# Antibody Fv design against a DUF1330 domain-containing protein

The target is a DUF1330 domain-containing protein from Pseudomonadota.

Target sequence: MENLLQPTGDQVRAFRNRQSGEPIAMLNLLKFKSHATYEDGRDSSLSGREAYALYAKNFREIMEPEGVTILYSGDVRGLLIGHGDDLWDAVALIRYPNTQVMLDMLRNEAYQAAQHHRAAGLEGQLLVECGEGFGF

Starting Fv, numbered sequentially along each chain: VH: QVKLVESGGGVVQPGRSLRLSCEASGFTLLYFDMHWVRQAPGKGLEWVAVILVDEDKKYYADSVKGRFTISRDNSKNTVFMQMDSLRAEDTAVYYCHRMNDQKGKLYDYWGQGTLVTVSS VL: DIQMTQSPSTLSASVGDRVTITCRASQSIDDNLAWYQQKAGKAPKLLIYKASNLESGVPSRFSGSGSETDFTLTISSLQPDDVATYYCQQYYSSLLTFGQGTKVEIK

Predicted starting complex, target first:
């Protein structure tokens, strides 16, 4: 699996086409840079995680009023089952009331204004769309 | 800050080609419709082309249809316009332009423009 | 395509005059109309959006009105800094279109 910073156009199209009006949960599997590197070339003493946290704070301020909920976020500590050498650093599970709320977020000007912090801090991620939860 | 920077303008003979670039910063290009707008010397603004968020949808003004092609490379956050079979009437400053209507507020950005001169 | 017809083409007025520019759309565009000011050698600058909303930093002597097909930009008291060309633009459709422009001069 390959960690990236942005979806492809095909992935966004598929995401839009799967929408049903029901809530979704977005699983973020995050890999941080050791040191933040900003596109504009600014010097920064921030770690990658610290730069990402600036982005995450802005995300909460913009999106919690829109009904978005952080269900969980936490550090990855290791594998209990499976094989892999290159684990993610952190996980965030975010619930959106529906797909359109997230699509509107992606075009939100204040959200976009903080994207440089995300790009500065994040080496890459998987972003996995999950549907409405169910009980086993 | 949102910033749009056009490049690739120049002087060319009729019938030749040019490729314009618009490099975007301060936002992720993938999520926005992007436009080219031109202005001939001493004339008004003329919309030329759009590439929609859905990359399969591109639209052109009748004056350039079949000769100009808009495209983008989201990995480079850059919009392009390939201009083929150039004519003297294509002489203009070409602007890259982004609009976003967010809950009734219009966010509007223009590049500085790049000059294309088509002459013998 | 949505045609935008702007008038007058040129307008000459004295400092302090009330100036009115009109823009007509070939079909209803609701209130999806913007007004731009352009000075020589510069990119257009947004003045008004949604037909009547003043963009941040634009002097209050500028105002816009209208809906559907008929729109008006008004400068309540023309100032020397207002010498420019003004354009209306519809954004009801992604196929944007502009009016022909109105050159405002001081006599």
């Amino acid at each position: 699996m390959e960690n990236l910073l942005q979806p492809t156009g095909d992935q966004v199209r598929a995401f839009r086409n799967r929408q049903s009006g029901e809530p979704i949960a977005m699983l973020n599997l995050l890999k941080f840079k050791s040191h933040a590197t900003y596109e504009d070339g600014r010097d920064s003493s921030l770690s990658g995680r610290e730069a990402y946290a600036l982005y995450a704070k802005n995300f909460r301020e913009i999106m919690e009023p829109e009904g978005v909920t952080i269900l969980y976020s936490g550090d990855v500590r290791g594998l209990l089952i499976g094989h892999g050498d290159d684990l993610w650093d952190a996980v965030a599970l975010i619930r959106y009331p529906n797909t359109q709320v997230m699509l509107d977020m992606l075009r939100n000007e204040a959200y976009q204004a903080a994207q440089h912090h995300r790009a500065a801090g994040l080496e890459g991620q998987l972003l996995v769309e999950c549907g409405e939860g169910f009980g086993f | 800050q949102v910033k749009l920077v056009e490049s690739g303008g120049g002087v060319v003979q009729p019938g030749r080609s040019l490729r314009l670039s618009c490099e975007a910063s301060g936002f992720t290009l993938l999520y926005f419709d992007m436009h080219w707008v031109r202005q001939a010397p001493g004339k008004g603004l003329e919309w030329v082309a759009v590439i929609l968020v859905d990359e399969d949808k591109k639209y052109y003004a009748d004056s350039v249809k079949g000769r100009f092609t808009i495209s983008r490379d989201n990995s480079k956050n850059t919009v392009f316009m390939q201009m083929d079979s150039l004519r003297a009437e294509d002489t203009a400053v070409y602007y890259c332009h982004r609009m976003n209507d967010q809950k009734g507020k219009l966010y509007d950005y223009w590049g500085q423009g790049t000059l294309v001169t088509v002459s013998s | 395509d949505i045609q935008m017809t702007q008038s007058p083409s040129t307008l000459s007025a004295s400092v302090g005059d009330r100036v009115t520019i009109t823009c007509r759309a070939s079909q209803s565009i609701d209130d999806n109309l913007a007004w731009y000011q352009q000075k020589a050698g510069k990119a257009p600058k947004l003045l008004i959006y949604k037909a009547s909303n003043l963009e941040s930093g634009v002097p209050s002597r500028f105002s816009g009105s209208g809906s559907e097909t008929d729109f008006t930009l008004t400068i309540s008291s023309l100032q020397p800094d207002d010498v420019a060309t003004y354009y209306c633009q519809q954004y009801y459709s992604s196929l944007l279109t502009f009016g022909q422009g109105t050159k405002v001069e001081i006599k």

All structures and effects on binding described here come from computation, and none has been measured.

## Heavy-chain leucine 30 to methionine and glutamine 102 to phenylalanine, light-chain leucine 95 to threonine

With these three mutations, the modelled interaction gets stronger than in the starting design. In CDR-H3, Gln102 lies against target Asn108 and hydrogen-bonds to the backbone of target Glu109. Phe102 gives up that bond but spreads its ring over target Asp104, Arg107 and Asn108, while neighbouring heavy-chain Asp101 gains a backbone hydrogen bond to Arg107.

In CDR-H1, Met30 keeps the leucine's contact with target Pro7 but not with Val12. Light-chain position 95 has no lasting target contact either way. The broader packing of Phe102 is a plausible cause, though no mutation is tested alone. This mutant becomes the reference, the design on which further mutants are built and against which they are compared.

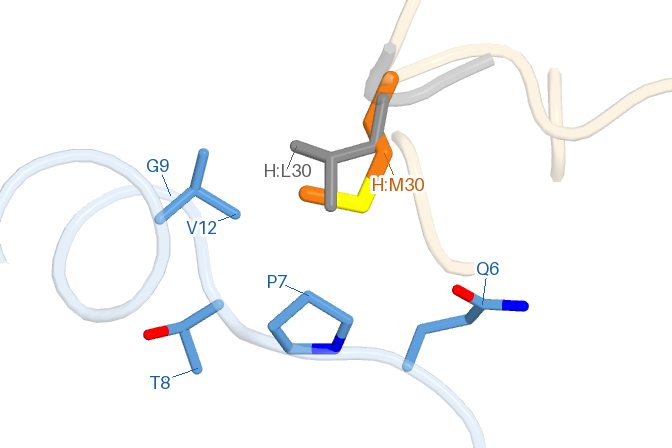
Heavy-chain leucine 30 to methionine near target Gln6, Pro7, Thr8, Gly9 and Val12, with the old side chain gray, the new one orange and target residues blue. Each close-up shows one of several predicted models, with close polar atoms joined by dashes; the description keeps to bonds found in a majority of the models.

## Heavy-chain tyrosine 109 to serine

Serine at this CDR-H3 position leaves the modelled interaction about the same. Tyr109 only grazes target Glu109, and the smaller serine makes no steady contact. The ring seems to contribute little in this design, and the reference keeps its tyrosine.

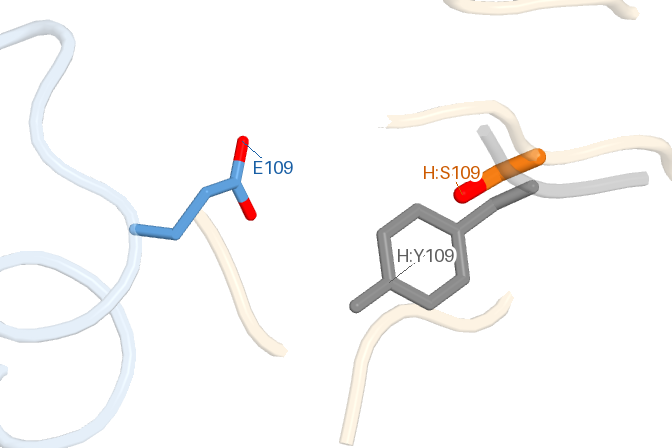
Heavy-chain tyrosine 109 to serine, with target Glu109.

## Heavy-chain phenylalanine 27 to methionine

The modelled interaction gets weaker with methionine here. Both side chains only brush target Gln112, so the visible changes lie elsewhere. Heavy-chain Asn100 loses its hydrogen bonds to target Arg107 and Glu109, while heavy-chain Tyr31 and Tyr109 pick up bonds to those residues, respectively. Phe27 may help shape CDR-H1 in a way that a flexible methionine cannot, and it is retained.

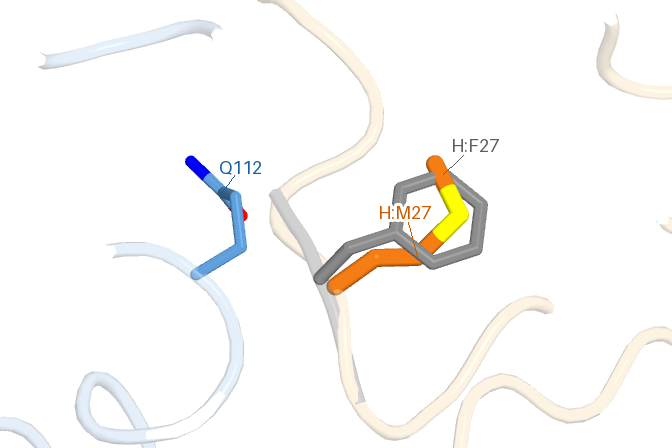
Heavy-chain phenylalanine 27 to methionine, with target Gln112.

## Heavy-chain aspartate 54 to tryptophan

Tryptophan at this CDR-H2 position makes the modelled interaction stronger. Asp54 forms a salt bridge with target Arg13 in the starting design, but has no steady contact in the reference. Trp54 packs against target Val12, Arg16, Leu103 and Arg107, and makes a backbone hydrogen bond with Arg13. Heavy-chain Glu55 gains a salt bridge to Arg16, and the backbone bond to Arg107 passes from heavy-chain Asp101 to Tyr31.

A broad indole ring probably suits this patch because it can cover both aliphatic side chains and the long stems of arginines. The mutant becomes the reference.

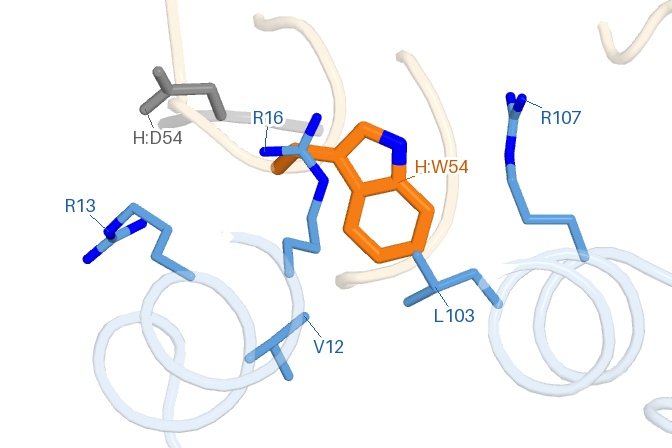
Heavy-chain aspartate 54 to tryptophan, with target Val12, Arg13, Arg16, Leu103 and Arg107.

## Heavy-chain tyrosine 109 to lysine

This mutation makes the modelled interaction much weaker. Despite its complementary charge, lysine forms no steady contact with target Glu109, which the tyrosine just reaches. Heavy-chain Asn100 also loses its hydrogen bond to that glutamate. Since serine is tolerated in the earlier reference, losing the ring is an unlikely explanation. The added charge may instead disturb CDR-H3, where heavy-chain Arg98 already pairs with Glu109. Tyr109 stays.

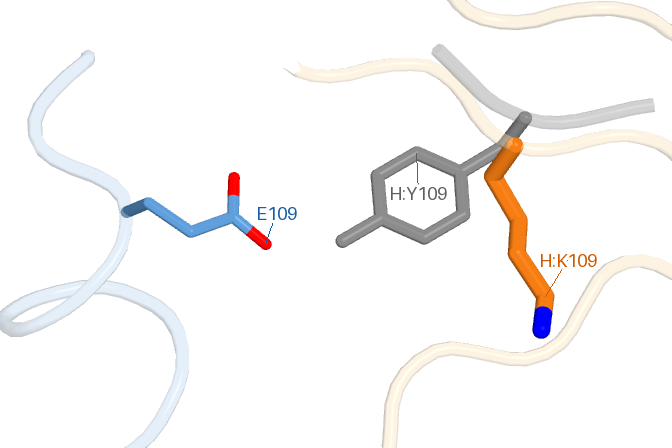
Heavy-chain tyrosine 109 to lysine, with target Glu109.

## Heavy-chain valine 53 to isoleucine

Isoleucine adds just one carbon, and the modelled interaction gets far weaker. Val53 in CDR-H2 hardly meets target Arg107, whereas Ile53 packs against it. At the same time, heavy-chain Trp54 loses its packing on that arginine and Tyr31 loses its backbone bond to it. The extra bulk appears to crowd out more useful contacts, so the valine is kept.

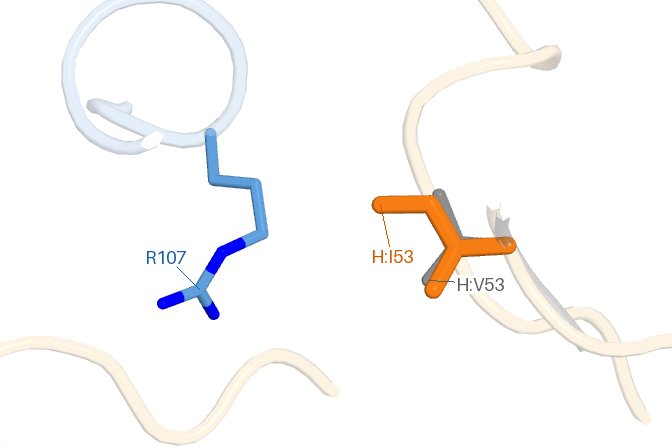
Heavy-chain valine 53 to isoleucine, with target Arg107.

## Heavy-chain threonine 28 to glutamine

The modelled interaction is essentially unchanged by this CDR-H1 mutation. Gln28 preserves the threonine's hydrogen bonds to target Gln112 and adds packing against Gln112 and Gln115, while heavy-chain Tyr31 loses its bond to target Gln6. The gain and loss may cancel, or both may be minor. The reference keeps Thr28.

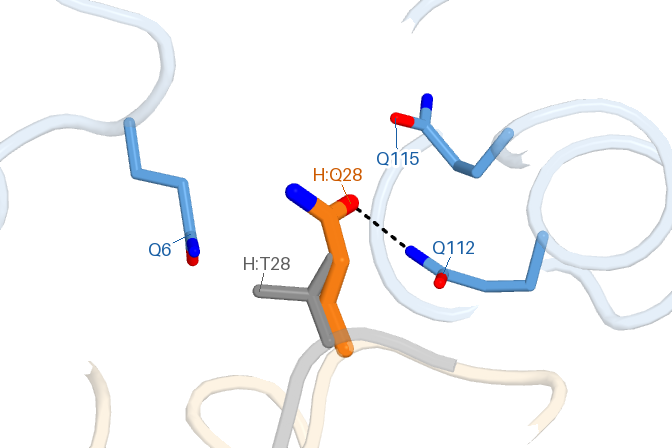
Heavy-chain threonine 28 to glutamine, with target Gln6, Gln112 and Gln115.

## Heavy-chain phenylalanine 27 to leucine, asparagine 100 to proline and tyrosine 109 to glycine

Together these mutations leave the modelled interaction much weaker, and the Fv cannot be placed reliably on the target. In the reference, Asn100 hydrogen-bonds to target Glu109 and the backbone of Arg107, while Phe27 and Tyr109 make only marginal contact. Proline restricts a backbone and glycine loosens it, so CDR-H3 may change shape, but the three effects cannot be separated. None is carried forward.

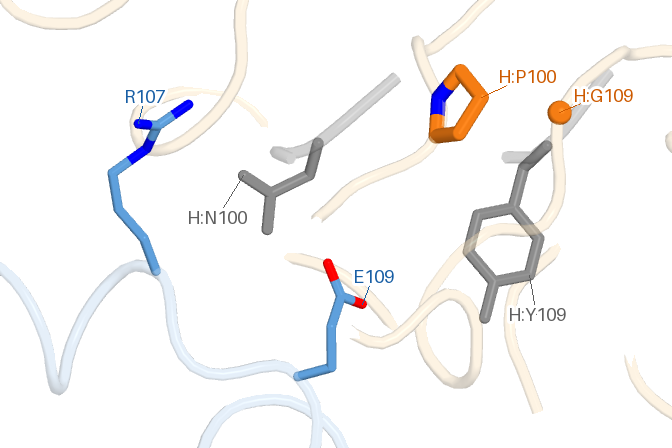
Heavy-chain asparagine 100 to proline and tyrosine 109 to glycine, laid onto the reference pose, with target Arg107 and Glu109.

## Heavy-chain phenylalanine 32 to valine, tryptophan 54 to tyrosine and tyrosine 107 to histidine

The modelled interaction weakens sharply in this mutant, whose binding position is uncertain. In the reference, Phe32 rests on target Arg107 and Gln112, Trp54 covers the patch around target Val12 and Leu103, and Tyr107 lies against target Glu109. Each replacement is smaller, so lost packing is a reasonable guess, without pointing to any one site. The reference stands.

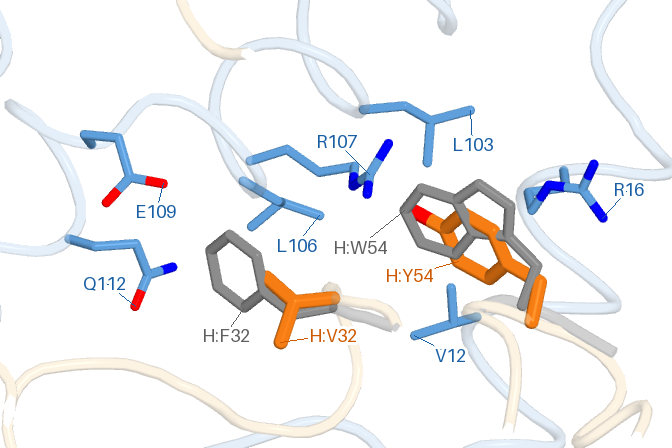
Heavy-chain tryptophan 54 to tyrosine and phenylalanine 32 to valine, laid onto the reference pose, with target Val12, Arg16, Leu103, Leu106, Arg107, Glu109 and Gln112.

## Heavy-chain tyrosine 31 to asparagine

With asparagine at this CDR-H1 site, the modelled interaction gets considerably weaker. Tyr31 packs against target Leu106, hydrogen-bonds to Gln6 and makes a backbone bond with Arg107. Asn31 keeps only the Leu106 contact. Heavy-chain Asn100 also loses its bonds to target Arg107 and Glu109, as heavy-chain Tyr109 engages the glutamate. A short amide probably cannot fill the space or hold the loop as the ring does, and Tyr31 remains.

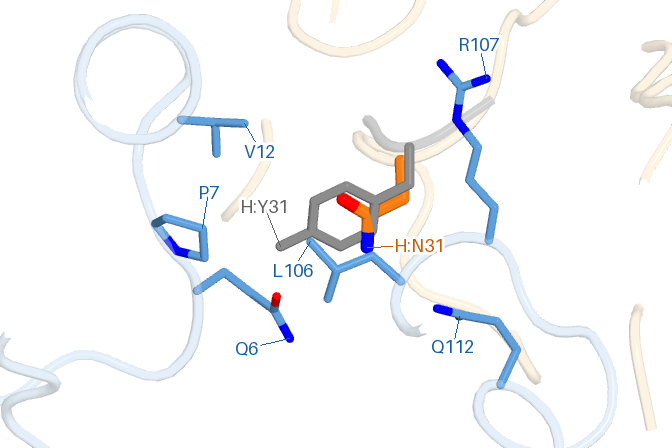
Heavy-chain tyrosine 31 to asparagine, with target Gln6, Pro7, Val12, Leu106, Arg107 and Gln112.

## Heavy-chain tryptophan 54 to leucine, arginine 98 to serine and phenylalanine 102 to aspartate

This combination makes the modelled interaction far weaker and yields no dependable model of the complex. It removes the Trp54 and Phe102 rings, both of which contact target Arg107, along with the salt bridge from Arg98 to target Glu109. Aspartate at 102 could also be repelled by target Asp104. Any of these might contribute, and the mutant is dropped.

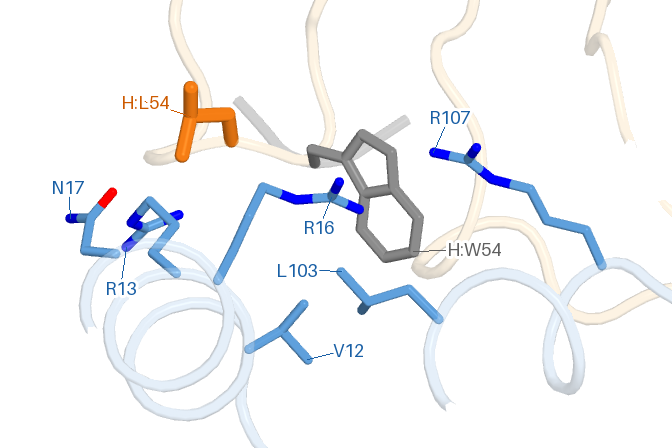
Heavy-chain tryptophan 54 to leucine, with target Val12, Arg13, Arg16, Asn17, Leu103 and Arg107.

## Heavy-chain phenylalanine 32 to tryptophan

Enlarging this CDR-H1 ring makes the modelled interaction much weaker. Phe32 packs against target Arg107 and Gln112, whereas Trp32 keeps Arg107 but trades Gln112 for Glu109. Heavy-chain Thr28 loses its backbone bond to Gln112, and heavy-chain Asn100 its bond to Glu109. The indole seems too large to fit without displacing its neighbours, so Phe32 stays.

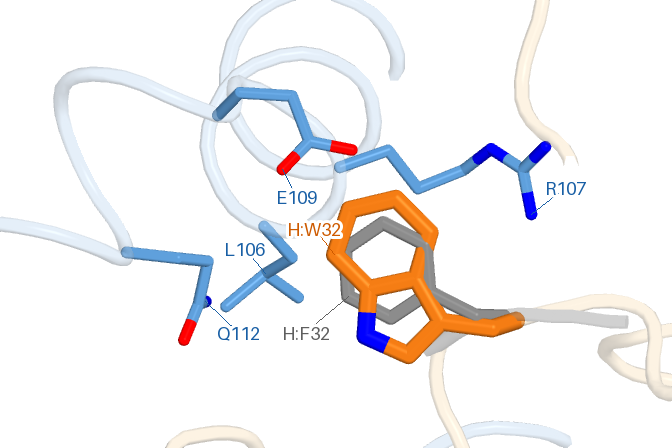
Heavy-chain phenylalanine 32 to tryptophan, with target Leu106, Arg107, Glu109 and Gln112.

## Heavy-chain tyrosine 107 to tryptophan

The modelled interaction gets weaker with tryptophan at this CDR-H3 position. Either ring lies against target Glu109, and heavy-chain Trp54 even gains packing on target Leu106. These contacts do not explain the decline. The reference keeps Tyr107.

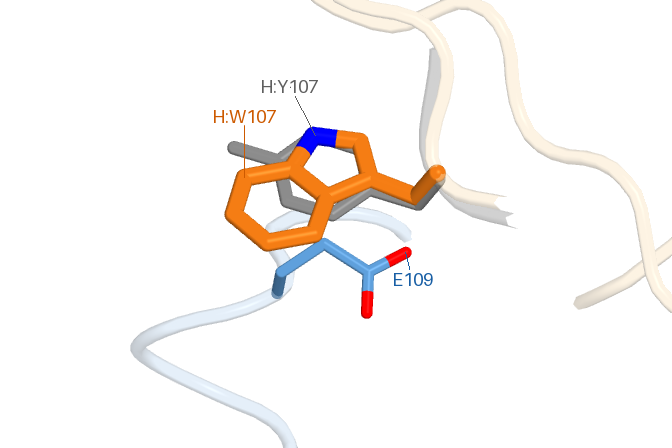
Heavy-chain tyrosine 107 to tryptophan, with target Glu109.

## Heavy-chain tyrosine 31 to valine, tryptophan 54 to methionine and phenylalanine 102 to arginine

For this triple mutant the modelled interaction is far weaker, with no trustworthy placement on the target. All three original aromatic residues contact target Arg107, and between them they cover Leu103, Asp104 and Leu106 of the same helix. The replacements probably cannot supply that flat surface, and Arg102 may bring like charges together. Their individual effects are unknown, and none is adopted.

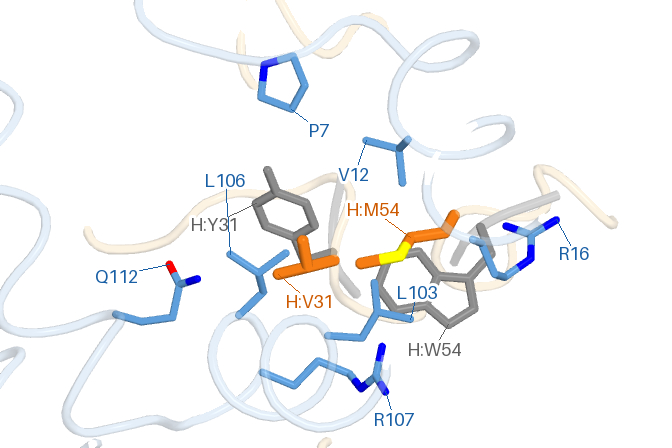
Heavy-chain tryptophan 54 to methionine and tyrosine 31 to valine, with target Pro7, Val12, Arg16, Leu103, Leu106, Arg107 and Gln112.

## Heavy-chain threonine 28 to phenylalanine, phenylalanine 32 to isoleucine and tyrosine 109 to tryptophan

These mutations greatly weaken the modelled interaction, and the arrangement of the complex is in doubt. In the reference, Thr28 hydrogen-bonds to target Gln112, Phe32 packs against Gln112 and Arg107, and Tyr109 skims target Glu109. Losing a polar side chain and a ring beside Gln112 may spoil the fit, although Trp109 could also be responsible. The reference is unchanged.

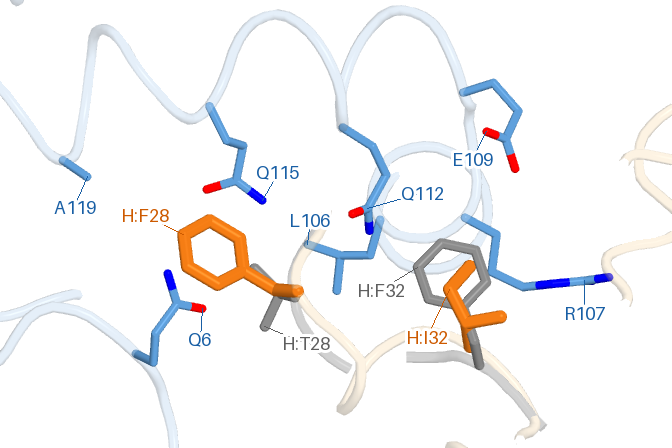
Heavy-chain threonine 28 to phenylalanine and phenylalanine 32 to isoleucine, with target Gln6, Leu106, Arg107, Glu109, Gln112, Gln115 and Ala119.

## Heavy-chain glycine 26 to phenylalanine, leucine 52 to glutamate and aspartate 101 to glutamate

The modelled interaction gets stronger with this set. Gly26 in CDR-H1 scarcely touches target Gln112, but Phe26 reaches a separate target loop, packing against Glu39 and Asp40 and making a backbone hydrogen bond with Glu39. Positions 52 and 101 have no steady target contact before or after.

Heavy-chain Tyr109 now packs against and hydrogen-bonds to target Glu109. Heavy-chain Tyr31 loses its bond to target Gln6, and heavy-chain Asn100 its bonds to Arg107 and Glu109, so those bonds are evidently dispensable here. The wider footprint of Phe26 is a likely benefit, though the glutamates could help indirectly. All three mutations enter the reference.

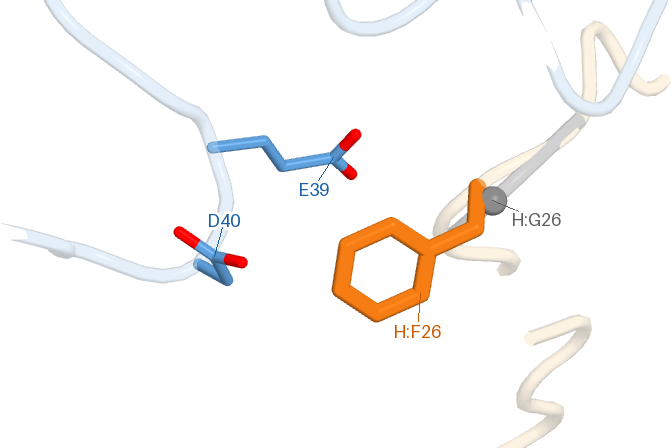
Heavy-chain glycine 26 to phenylalanine, with target Glu39 and Asp40.

## Heavy-chain phenylalanine 26 to glycine, tryptophan 54 to aspartate and phenylalanine 102 to glutamine

Restoring these starting residues makes the modelled interaction much weaker. Gly26 loses the target's Glu39–Asp40 loop and only grazes Gln112 and Ala113. Asp54 holds none of the tryptophan's contacts. Gln102 regains its bond to the backbone of target Glu109 and still touches Asn108, but leaves Asp104 and Arg107.

Heavy-chain Met30 also loses contact with target Val12, and heavy-chain Glu55 its salt bridge to Arg16, although heavy-chain Tyr31 recovers its bond to Gln6. The result supports the value of the three rings as a group, and the reference keeps them.

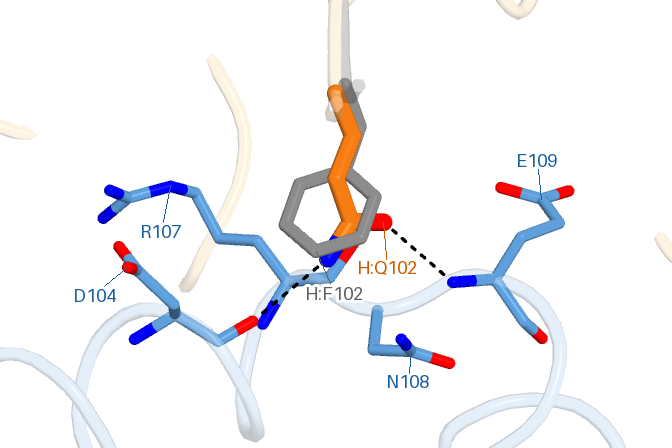
Heavy-chain phenylalanine 102 to glutamine, with target Asp104, Arg107, Asn108 and Glu109.

## Final design

The best design carries heavy-chain Phe26, Met30, Glu52, Trp54, Glu101 and Phe102, plus light-chain Thr95. Its modelled interaction is far stronger than that of the starting Fv, and its interface is predicted with confidence.

Final sequence: VH: QVKLVESGGGVVQPGRSLRLSCEASFFTLMYFDMHWVRQAPGKGLEWVAVIEVWEDKKYYADSVKGRFTISRDNSKNTVFMQMDSLRAEDTAVYYCHRMNEFKGKLYDYWGQGTLVTVSS VL: DIQMTQSPSTLSASVGDRVTITCRASQSIDDNLAWYQQKAGKAPKLLIYKASNLESGVPSRFSGSGSETDFTLTISSLQPDDVATYYCQQYYSSTLTFGQGTKVEIK

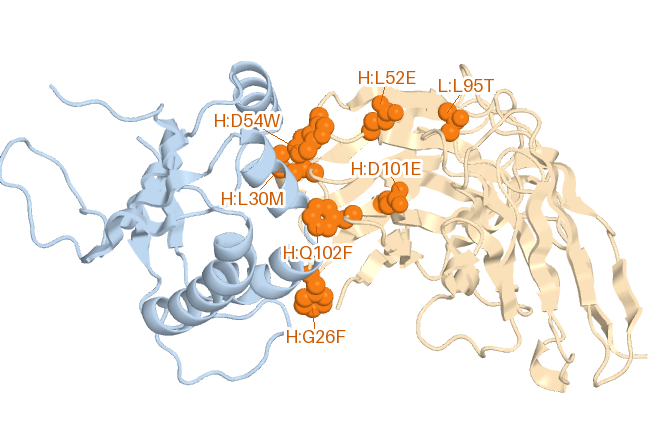
The final complex, with the target pale blue, the binder pale orange and side chains that differ from the start as orange spheres.

## What this target wants from a binder

The predictions favor a heavy-chain interface with aromatic residues gathered around target Arg107. Heavy-chain Trp54, the only gain shown by a single mutation, covers the patch formed by target Val12, Arg16, Leu103 and Arg107. Heavy-chain Tyr31 and Phe32 each resist the replacements tried, and Phe27 does better than methionine. Heavy-chain Phe102 over target Asp104 to Asn108 and Phe26 at target Glu39 and Asp40 also look useful, though they are tested only in combinations.

Charged partners complete the modelled interface: heavy-chain Glu55 pairs with target Arg16, Arg98 with target Glu109 and Lys103 with target Glu66. Heavy-chain position 28 accepts threonine or glutamine beside target Gln112.

The predictions argue against extra bulk at heavy-chain positions 32, 53 and 107, lysine at 109, asparagine at 31, and removing several rings at once. They favor large side chains that reach uncovered target surface while leaving the existing fit around Arg107 intact.